Researcher: The target is bacterial ribosome-binding factor A.

Target sequence: MKEETQRQKKINRQLQRDLGEMLQQDGSAIHSGVMFTVTQVRVTADLSIARVYLSLFPADDPEAIVAKVNDAAGELRYNLGKRVRHQLRKVPELHFYLDDSLDYIEKIEDKLNED

Starting minibinder: SREEVRRIASRIKDREVLERVLRVGRRFAKIEDEQLLNNAFYALLAYAVKEAYEQSGDESVFDARNELIKDARDPEAVRKFFLEMAEEAEELLN

Co-folded model of the target and the binder:
């Protein structure tokens, strides 16, 4: 897999912060009673897509909740654009995925072991 | 702050979870890559808050989580979070 550029990494961090704040403030409108945590963002090199990974808790059916977030992606993208339009020339499409926090912890540990 | 870390950690009773928090916290504090460090912060925080709530039913862990996120832009605050989580877990394990 290609490594991300420094620009992509910087945009990843910016989007993680902005989307995290947006979901903390407005996530209950999508699905009440769930804490949304953006654990990772990965933008494509051309900035057309941002893959956004979510940890959801508590959730009986986290896949269904992620589907609701994806149904709201256009509105989230519009609101994201208002936050970043002076910083980014292009606002990526948002695609949301479920991320299990224990699984991600283990992946980080595996990466550290390779070094 | 340390108060928020203690509120989360003290709600975790499962020793296997506390052992993982101790090990992971010590290791993640040493991450040099800022993007990886940032991702690691959210991963461990989400895991610990989930375990704390599942084991205690105490909704105040969500308030603690929200306070800790306010400092997430500062890598040194994130490293402090990792070390404090590890220390609280170690104390609970004795």
């Amino acid at each position: 897999m290609k490594e991300e550029t420094q620009r992509q990494k910087k945009i990843n961090r910016q989007l993680q912060r902005d989307l995290g704040e947006m979901l903390q403030q407005d996530g209950s409108a999508i699905h009440s009673g769930v804490m949304f945590t953006v654990t990772q963002v990965r933008v494509t090199a051309d900035l057309s897509i941002a893959r956004v990974y979510l940890s959801l808790f508590p959730a009986d059916d986290p896949e269904a909740i992620v589907a609701k977030v994806n149904d709201a992606a256009g509105e989230l993208r519009y609101n994201l654009g208002k936050r970043v339009r002076h910083q980014l020339r292009k606002v990526p499409e948002l695609h949301f995925y479920l991320d299990d926090s224990l699984d991600y912890i283990e992946k980080i540990e595996d990466k550290l072991n390779e070094d | 702050s340390r108060e928020e870390v203690r509120r989360i950690a003290s709600r975790i009773k499962d020793r296997e979870v506390l052992e993982r928090v101790l090990r992971v916290g010590r290791r993640f504090a040493k991450i040099e890559d800022e993007q990886l460090l940032n991702n690691a912060f959210y991963a461990l925080l989400a895991y610990a808050v989930k375990e704390a709530y599942e084991q205690s039913g105490d909704e105040s862990v969500f308030d603690a989580r929200n306070e800790l996120i306010k400092d997430a832009r500062d890598p040194e605050a994130v490293r402090k979070f990792f070390l404090e989580m590890a220390e609280e877990a170690e104390e609970l394990l004795n």

Modeller: All structures and binding effects here are computational predictions, with no experimental measurements behind them.

Researcher: What does R65Y do to the starting binder?

Modeller: R65, in binder helix 4, lies against target M35 and hydrogen-bonds to target T37 and the F36 backbone. The substitution is predicted to diminish binding. Tyrosine finds no lasting contact, and binder N38 and F62 also lose partners, so the ring apparently cannot replace arginine in this setting. The starting design remains the template for further substitutions.

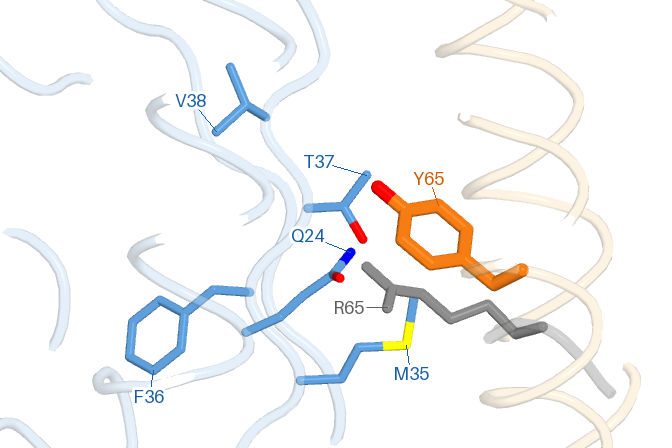
R65Y near target M35, F36 and T37, with the old side chain gray, the new one orange and target residues blue. Dashes in these pictures mark polar contacts in a single prediction; some don't hold up in repeat predictions, and the text doesn't count them.

Researcher: What about N38L+E59P+R65Y?

Modeller: Besides those R65 contacts, N38 in helix 3 hydrogen-bonds to target Q16, while E59 has no regular partner. This variant is a predicted gain and becomes the template. L38 rests against target R13 and Q16, P59 makes no stable contact, and Y65 now meets target M35 and hydrogen-bonds to T37. Since R65Y alone was a predicted loss, its companions seem to matter, perhaps through leucine covering the aliphatic stems of target side chains, but their contributions cannot be separated.

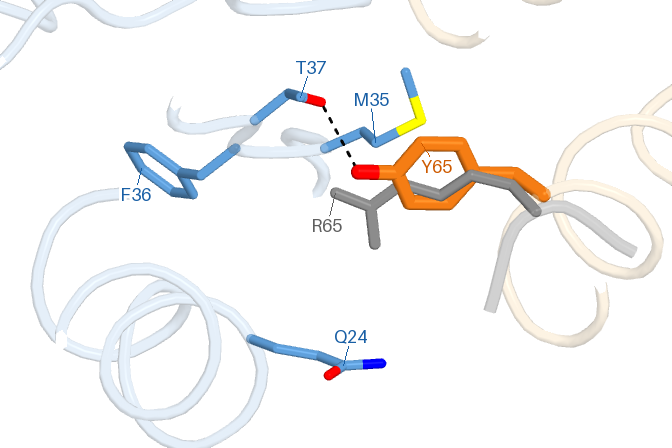
R65Y beside target Q24, M35, F36 and T37.

Researcher: How does A43R fare?

Modeller: A43, in helix 3, only grazes target T39, S101, Y104 and I105. Arginine is predicted to destabilize the complex severely. It reaches target T39 and Y104 and forms a salt bridge with D99, but binder Q35 and N39 lose hydrogen bonds. The long side chain probably disturbs the fit of its helix, so the template stays.

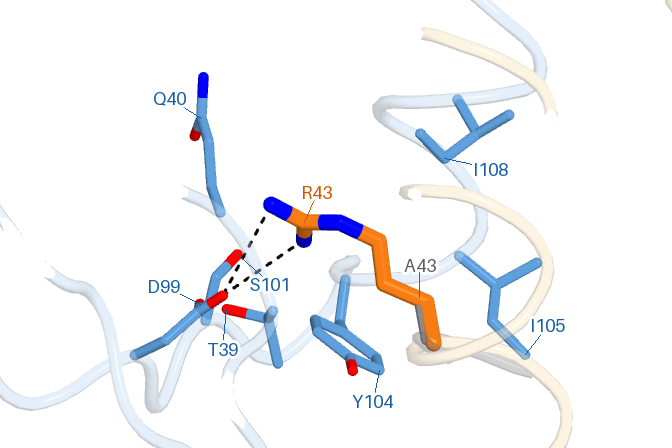
A43R among target T39, D99, Y104 and I105.

Researcher: And N39T+Y42H?

Modeller: Binder N39 hydrogen-bonds to target Q16 and Y104, and Y42 sits against target Q16, T37 and T39. The pair is far less likely to bind, by the model, and is dropped. No reliable binding arrangement emerges. Shortening both side chains may remove central support, though neither can be singled out.

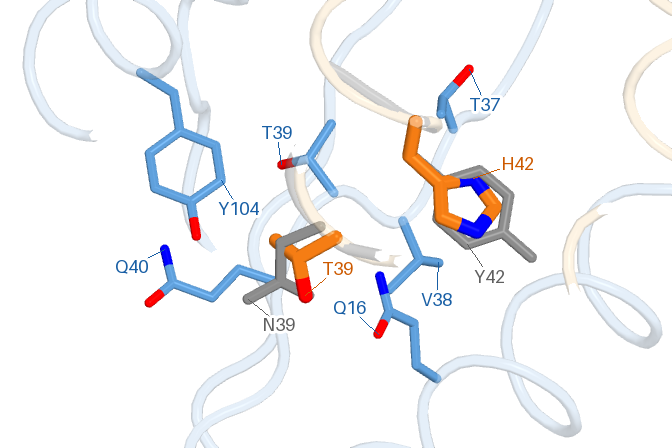
N39T+Y42H laid onto the earlier design's pose, near target Q16, T37, T39 and Y104.

Researcher: What happens with Y65Q?

Modeller: Y65 touches target M35 and hydrogen-bonds to T37. Glutamine brings a large predicted loss, so tyrosine stays. Q65 keeps both interactions, leaving the result unexplained locally, although binder Q35 loses hydrogen bonds and V24 slips off target E109.

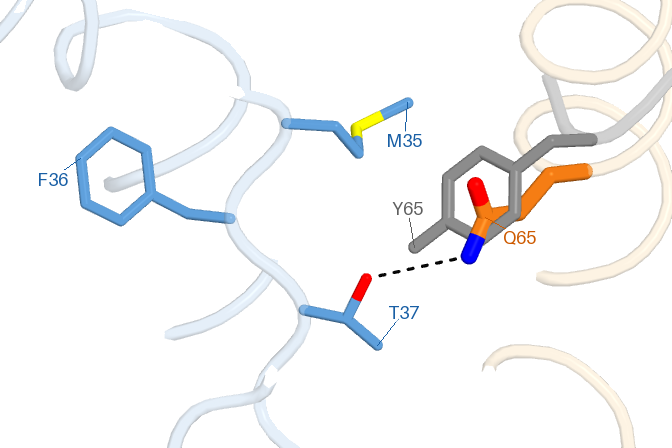
Y65Q next to target M35, F36 and T37.

Researcher: What does R73Y change?

Modeller: R73, in helix 4, has no consistent partner in this template. Tyrosine is predicted to stabilize the complex and is carried forward. It lies against target R17 and D18 and hydrogen-bonds to R83 and to both the side chain and backbone of D18. A neutral ring with a hydroxyl probably suits this patch of mixed charges, where arginine risks repulsion from target R17 and R83.

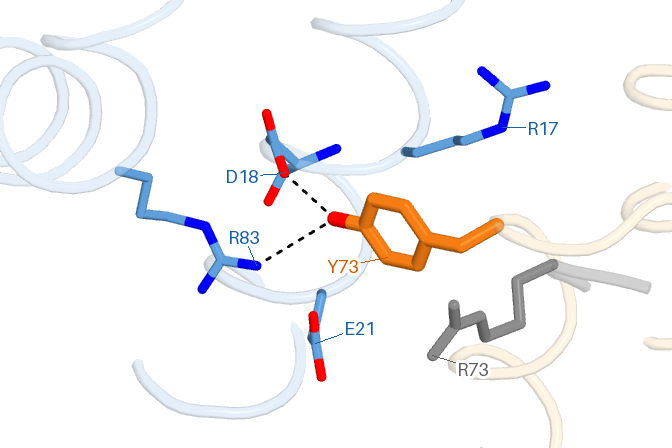
R73Y with target R17, D18, E21 and R83.

Researcher: What about F62I?

Modeller: F62, in helix 4, contacts target M35 and F57. Isoleucine is predicted to diminish binding sharply and is not kept. It holds neither partner, and binder Y73 loses its bond to the target D18 backbone. The shorter, branched side chain probably cannot span this hydrophobic surface as the ring does.

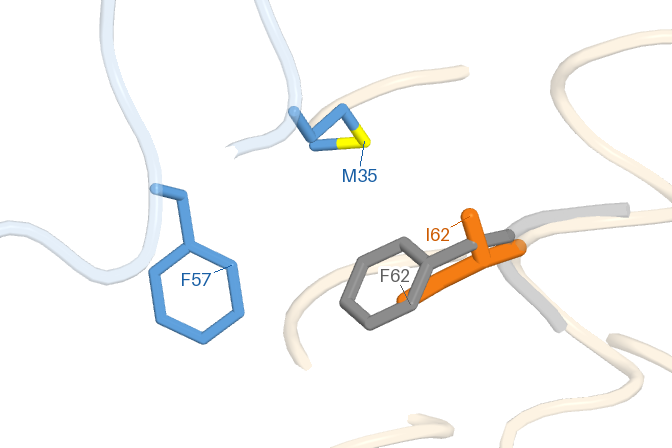
F62I opposite target M35 and F57.

Researcher: How about A43L?

Modeller: In the current template, A43 nestles against target Y104 and I105. By the model, the leucine variant is much less likely to bind, so alanine remains. The binder has no dependable placement on the target. Together with A43R, this suggests too little room for a large side chain, even a hydrophobic one.

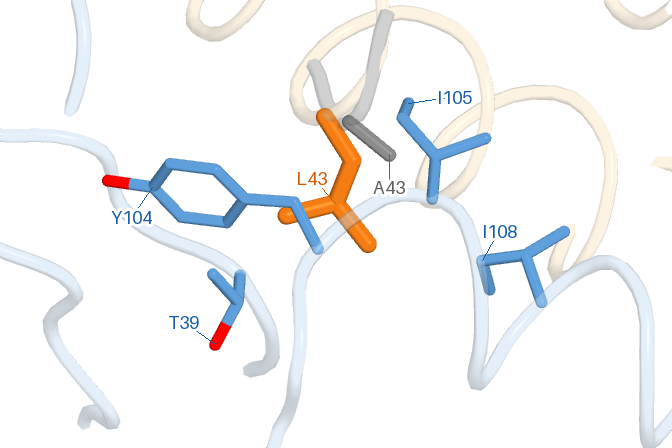
A43L near target T39, Y104, I105 and I108.

Researcher: And R23N?

Modeller: R23, in helix 2, only brushes target E109 here. Predicted binding is essentially unchanged, and the template keeps arginine. Asparagine has no persistent contact, suggesting that this position contributes little.

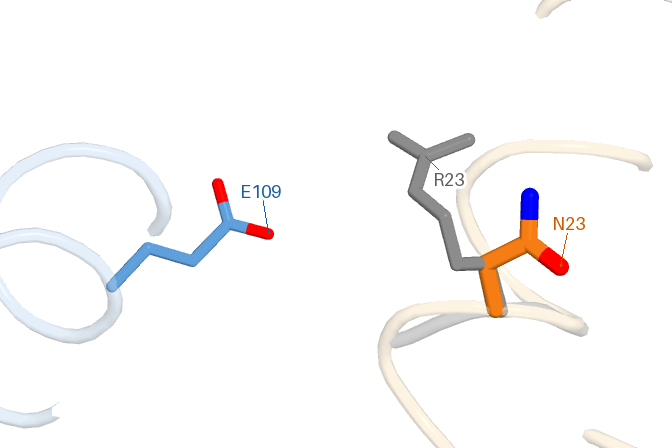
R23N beside target E109.

Researcher: What does Y47F do?

Modeller: Y47, in helix 3, leans on target I105. The model predicts no appreciable gain or loss, and tyrosine stays. Phenylalanine makes the same contact, so the hydroxyl appears dispensable.

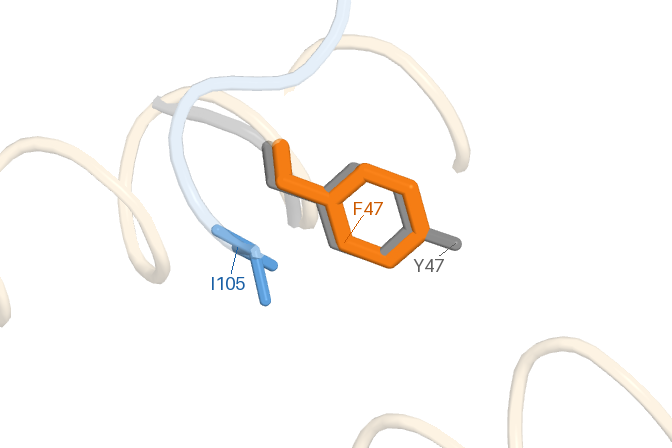
Y47F against target I105.

Researcher: What about E34Q+N66G?

Modeller: E34, in helix 3, forms a salt bridge with target R13, and N66, in helix 4, rests on target Q24. The pair is predicted to boost binding and becomes the template. Q34 still touches R13 without the charge pairing, while G66 scarcely reaches Q24. These reduced contacts do not explain the improvement, and neither substitution can take the credit alone.

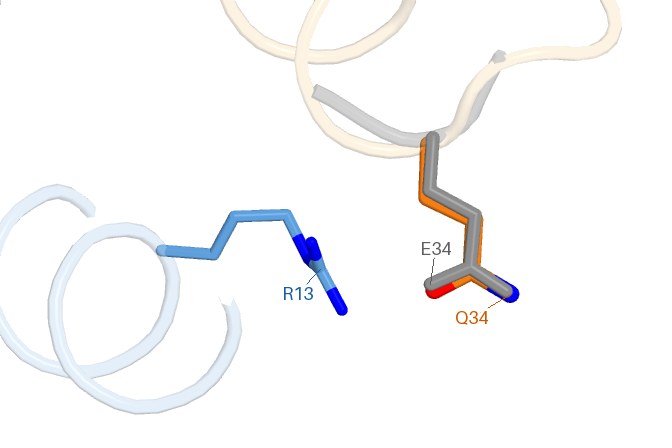
E34Q next to target R13.

Researcher: How does R20F fare?

Modeller: R20, in helix 2, makes a salt bridge with target D103 and touches I105. The result is a large predicted loss, so arginine is retained. Phenylalanine contacts target L102 and I105 but cannot pair with D103, and binder Q34, L36 and L38 each lose some packing. Hydrophobic contact seems a poor exchange for the charge here.

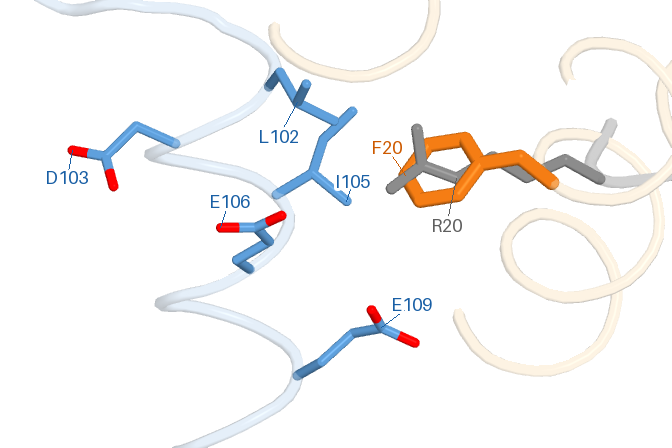
R20F near target L102, D103 and I105.

Researcher: And Y42S?

Modeller: Y42, in helix 3, bridges target Q16 and T37. Serine is predicted to destabilize the complex greatly and is set aside. It only skims those residues, and binder R20 loses its salt bridge. Removing the ring probably leaves a gap between the target's helix and strand, consistent with the N39T+Y42H result.

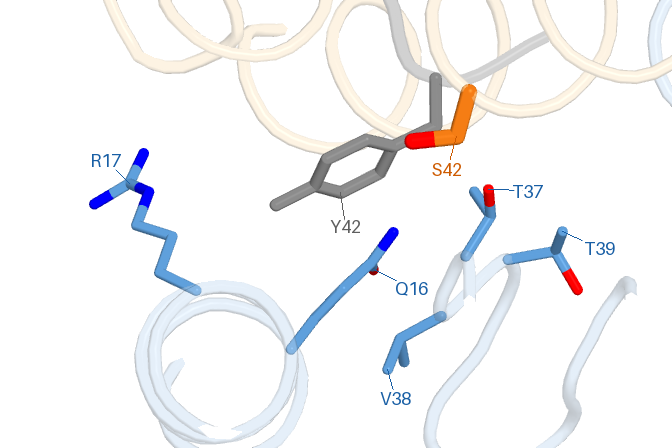
Y42S facing target Q16, T37, V38 and T39.

Researcher: What happens with G66A+I69M?

Modeller: Both sit in helix 4 by target Q24, which G66 grazes and I69 packs against. This variant is far less likely to bind, by the model, and the template stands. A66 gains packing and a backbone hydrogen bond with Q24, but M69 hardly reaches it, and binder Y65 and A72 lose packing. Either substitution could be unsettling the helix.

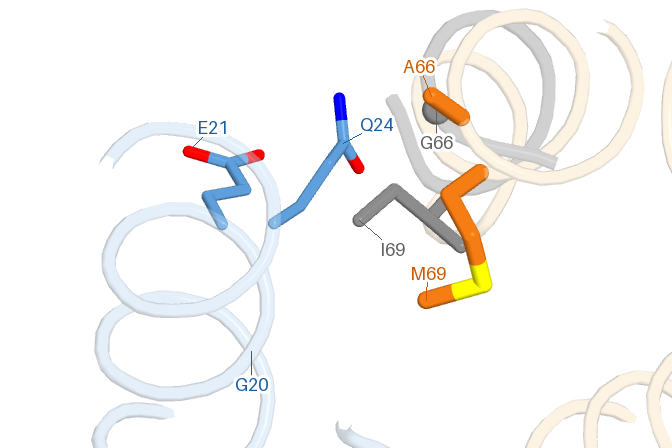
G66A+I69M near target G20, E21 and Q24.

Researcher: What about A43D+E54M+Y73R?

Modeller: A43 contacts target Y104 and I105, and E54 contacts target F57. Y73 lies on target R17 and hydrogen-bonds to R17, D18, E21 and R83. The combination is predicted to diminish binding and is not adopted. D43 keeps only Y104, M54 drifts from F57, and R73 pairs with E21 but approaches the like-charged R83. Losing tyrosine's network plausibly contributes, given R73Y, though the others may too.

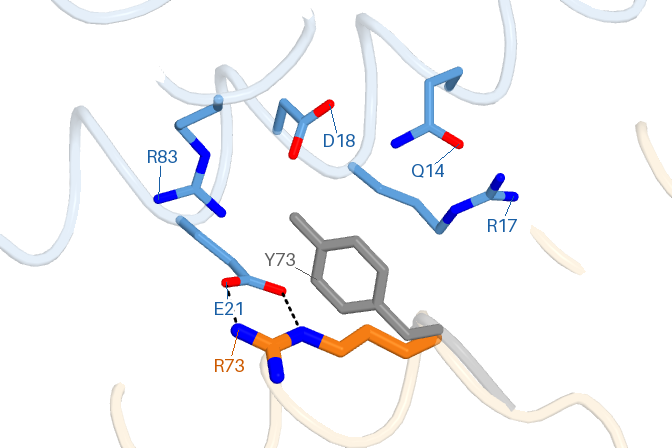
Y73R among target R17, D18, E21 and R83.

Researcher: And R27S+K50R+Y73H?

Modeller: R27, in helix 2, touches target L112 and hydrogen-bonds to N113. K50, in helix 3, lies along target F57, and Y73 holds the network just described. A large predicted loss follows, leaving the template as it is. R50 keeps F57, but S27 and H73 merely brush target L112 and R17, respectively. Both may be too short for their former hydrogen bonds, although their effects are not isolated.

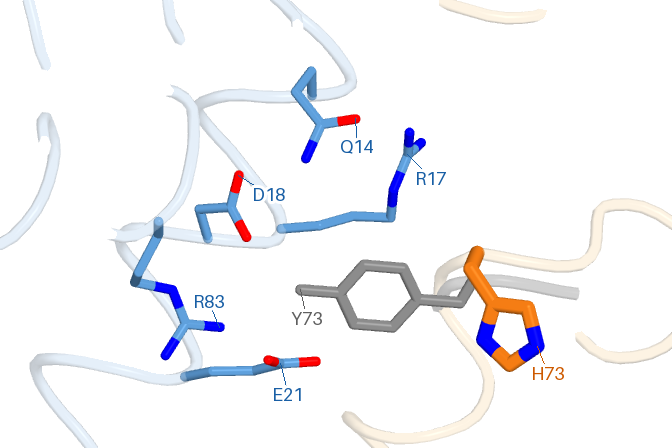
Y73H near target R17, D18, E21 and R83.

Researcher: How does L38Y+F62A+A72T fare?

Modeller: L38 covers target R13, Q16 and R17, F62 spans target M35 and F57, and A72 touches target R17. Together they are predicted to destabilize the complex severely, so none is kept. Y38 retains only R13, A62 only M35, and T72 nothing lasting. F62I suggests that losing the ring could explain much of this, but all three positions give up packing.

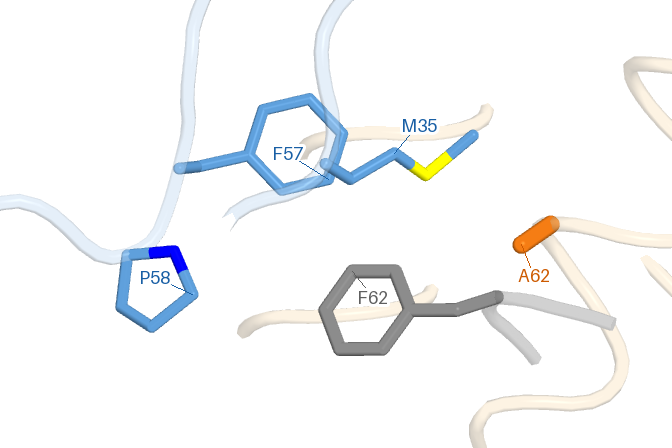
F62A opposite target M35, F57 and P58.

Researcher: What about A46F+Y47N+K50R?

Modeller: In helix 3, A46 lightly touches target M35 and T37, Y47 meets target I105, and K50 meets target F57. The model makes this variant much less likely to bind, and it is discarded. It yields no trustworthy bound arrangement. Crowding by F46 or loss of the ring at binder position 47 could be responsible, but the cause is unresolved.

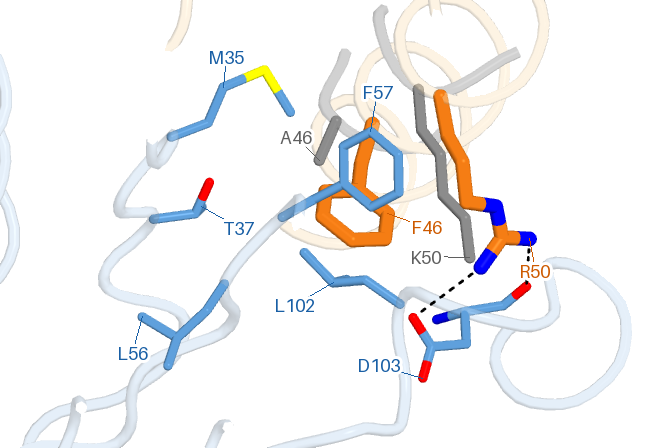
A46F+K50R near target M35, T37 and F57.

Researcher: And Q35Y?

Modeller: Binder Q35, in helix 3, touches target R13 and hydrogen-bonds to Q16. Tyrosine is a predicted loss, so glutamine stays. The ring keeps R13 but not the hydrogen bond, and binder Q34 loses its R13 contact. The flexible amide probably fits this polar spot better.

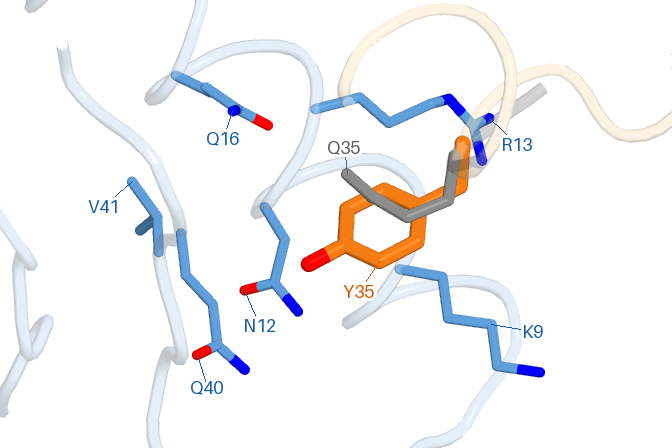
Q35Y beside target N12, R13 and Q16.

Researcher: Which design is best overall?

Modeller: The template carrying E34Q+N38L+E59P+R65Y+N66G+R73Y. It is far more likely to bind than the starting design, by the model, and its interface is predicted with confidence.

Final sequence: SREEVRRIASRIKDREVLERVLRVGRRFAKIEDQQLLLNAFYALLAYAVKEAYEQSGDPSVFDAYGELIKDAYDPEAVRKFFLEMAEEAEELLN

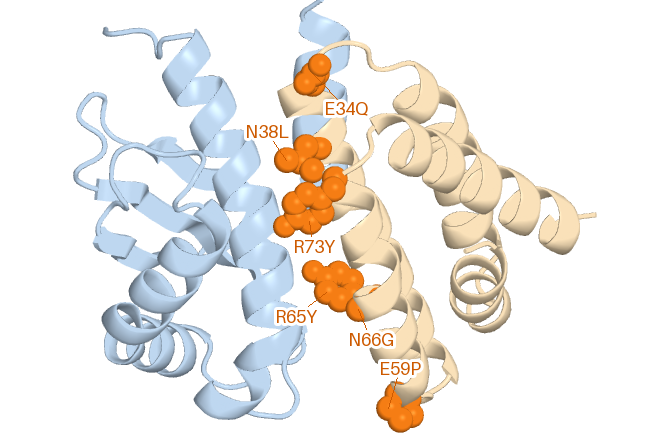
The whole final complex, with the target pale blue, the binder pale orange and side chains that differ from the start as orange spheres.

Researcher: What does this target want from a binder?

Modeller: The predictions favor aromatic rings at binder Y42, between target Q16 and T37; at F62, over target M35 and F57; and at Y73, whose hydroxyl suits the charged patch around target D18 and R83. Tyrosine at binder position 65 depends on context: it is preferred to glutamine, but replaces arginine favorably only alongside N38L+E59P.

They also favor a small residue at binder position 43 against target Y104 and I105, a positive charge at 20 for target D103, and an amide at 35 for target Q16. Binder position 47 accepts tyrosine or phenylalanine, and 23 tolerates asparagine. Q34, L38, P59 and G66 are supported only in combinations. Binder R27, F28, I31 and L36 cover the target helix around L112 in the model, though none was varied alone.

The changes to avoid are bulk at binder position 43, smaller side chains in place of the anchoring rings, and aromatic replacements for R20 or Q35. An added contact is no guarantee of a predicted gain, especially when contacts elsewhere are lost.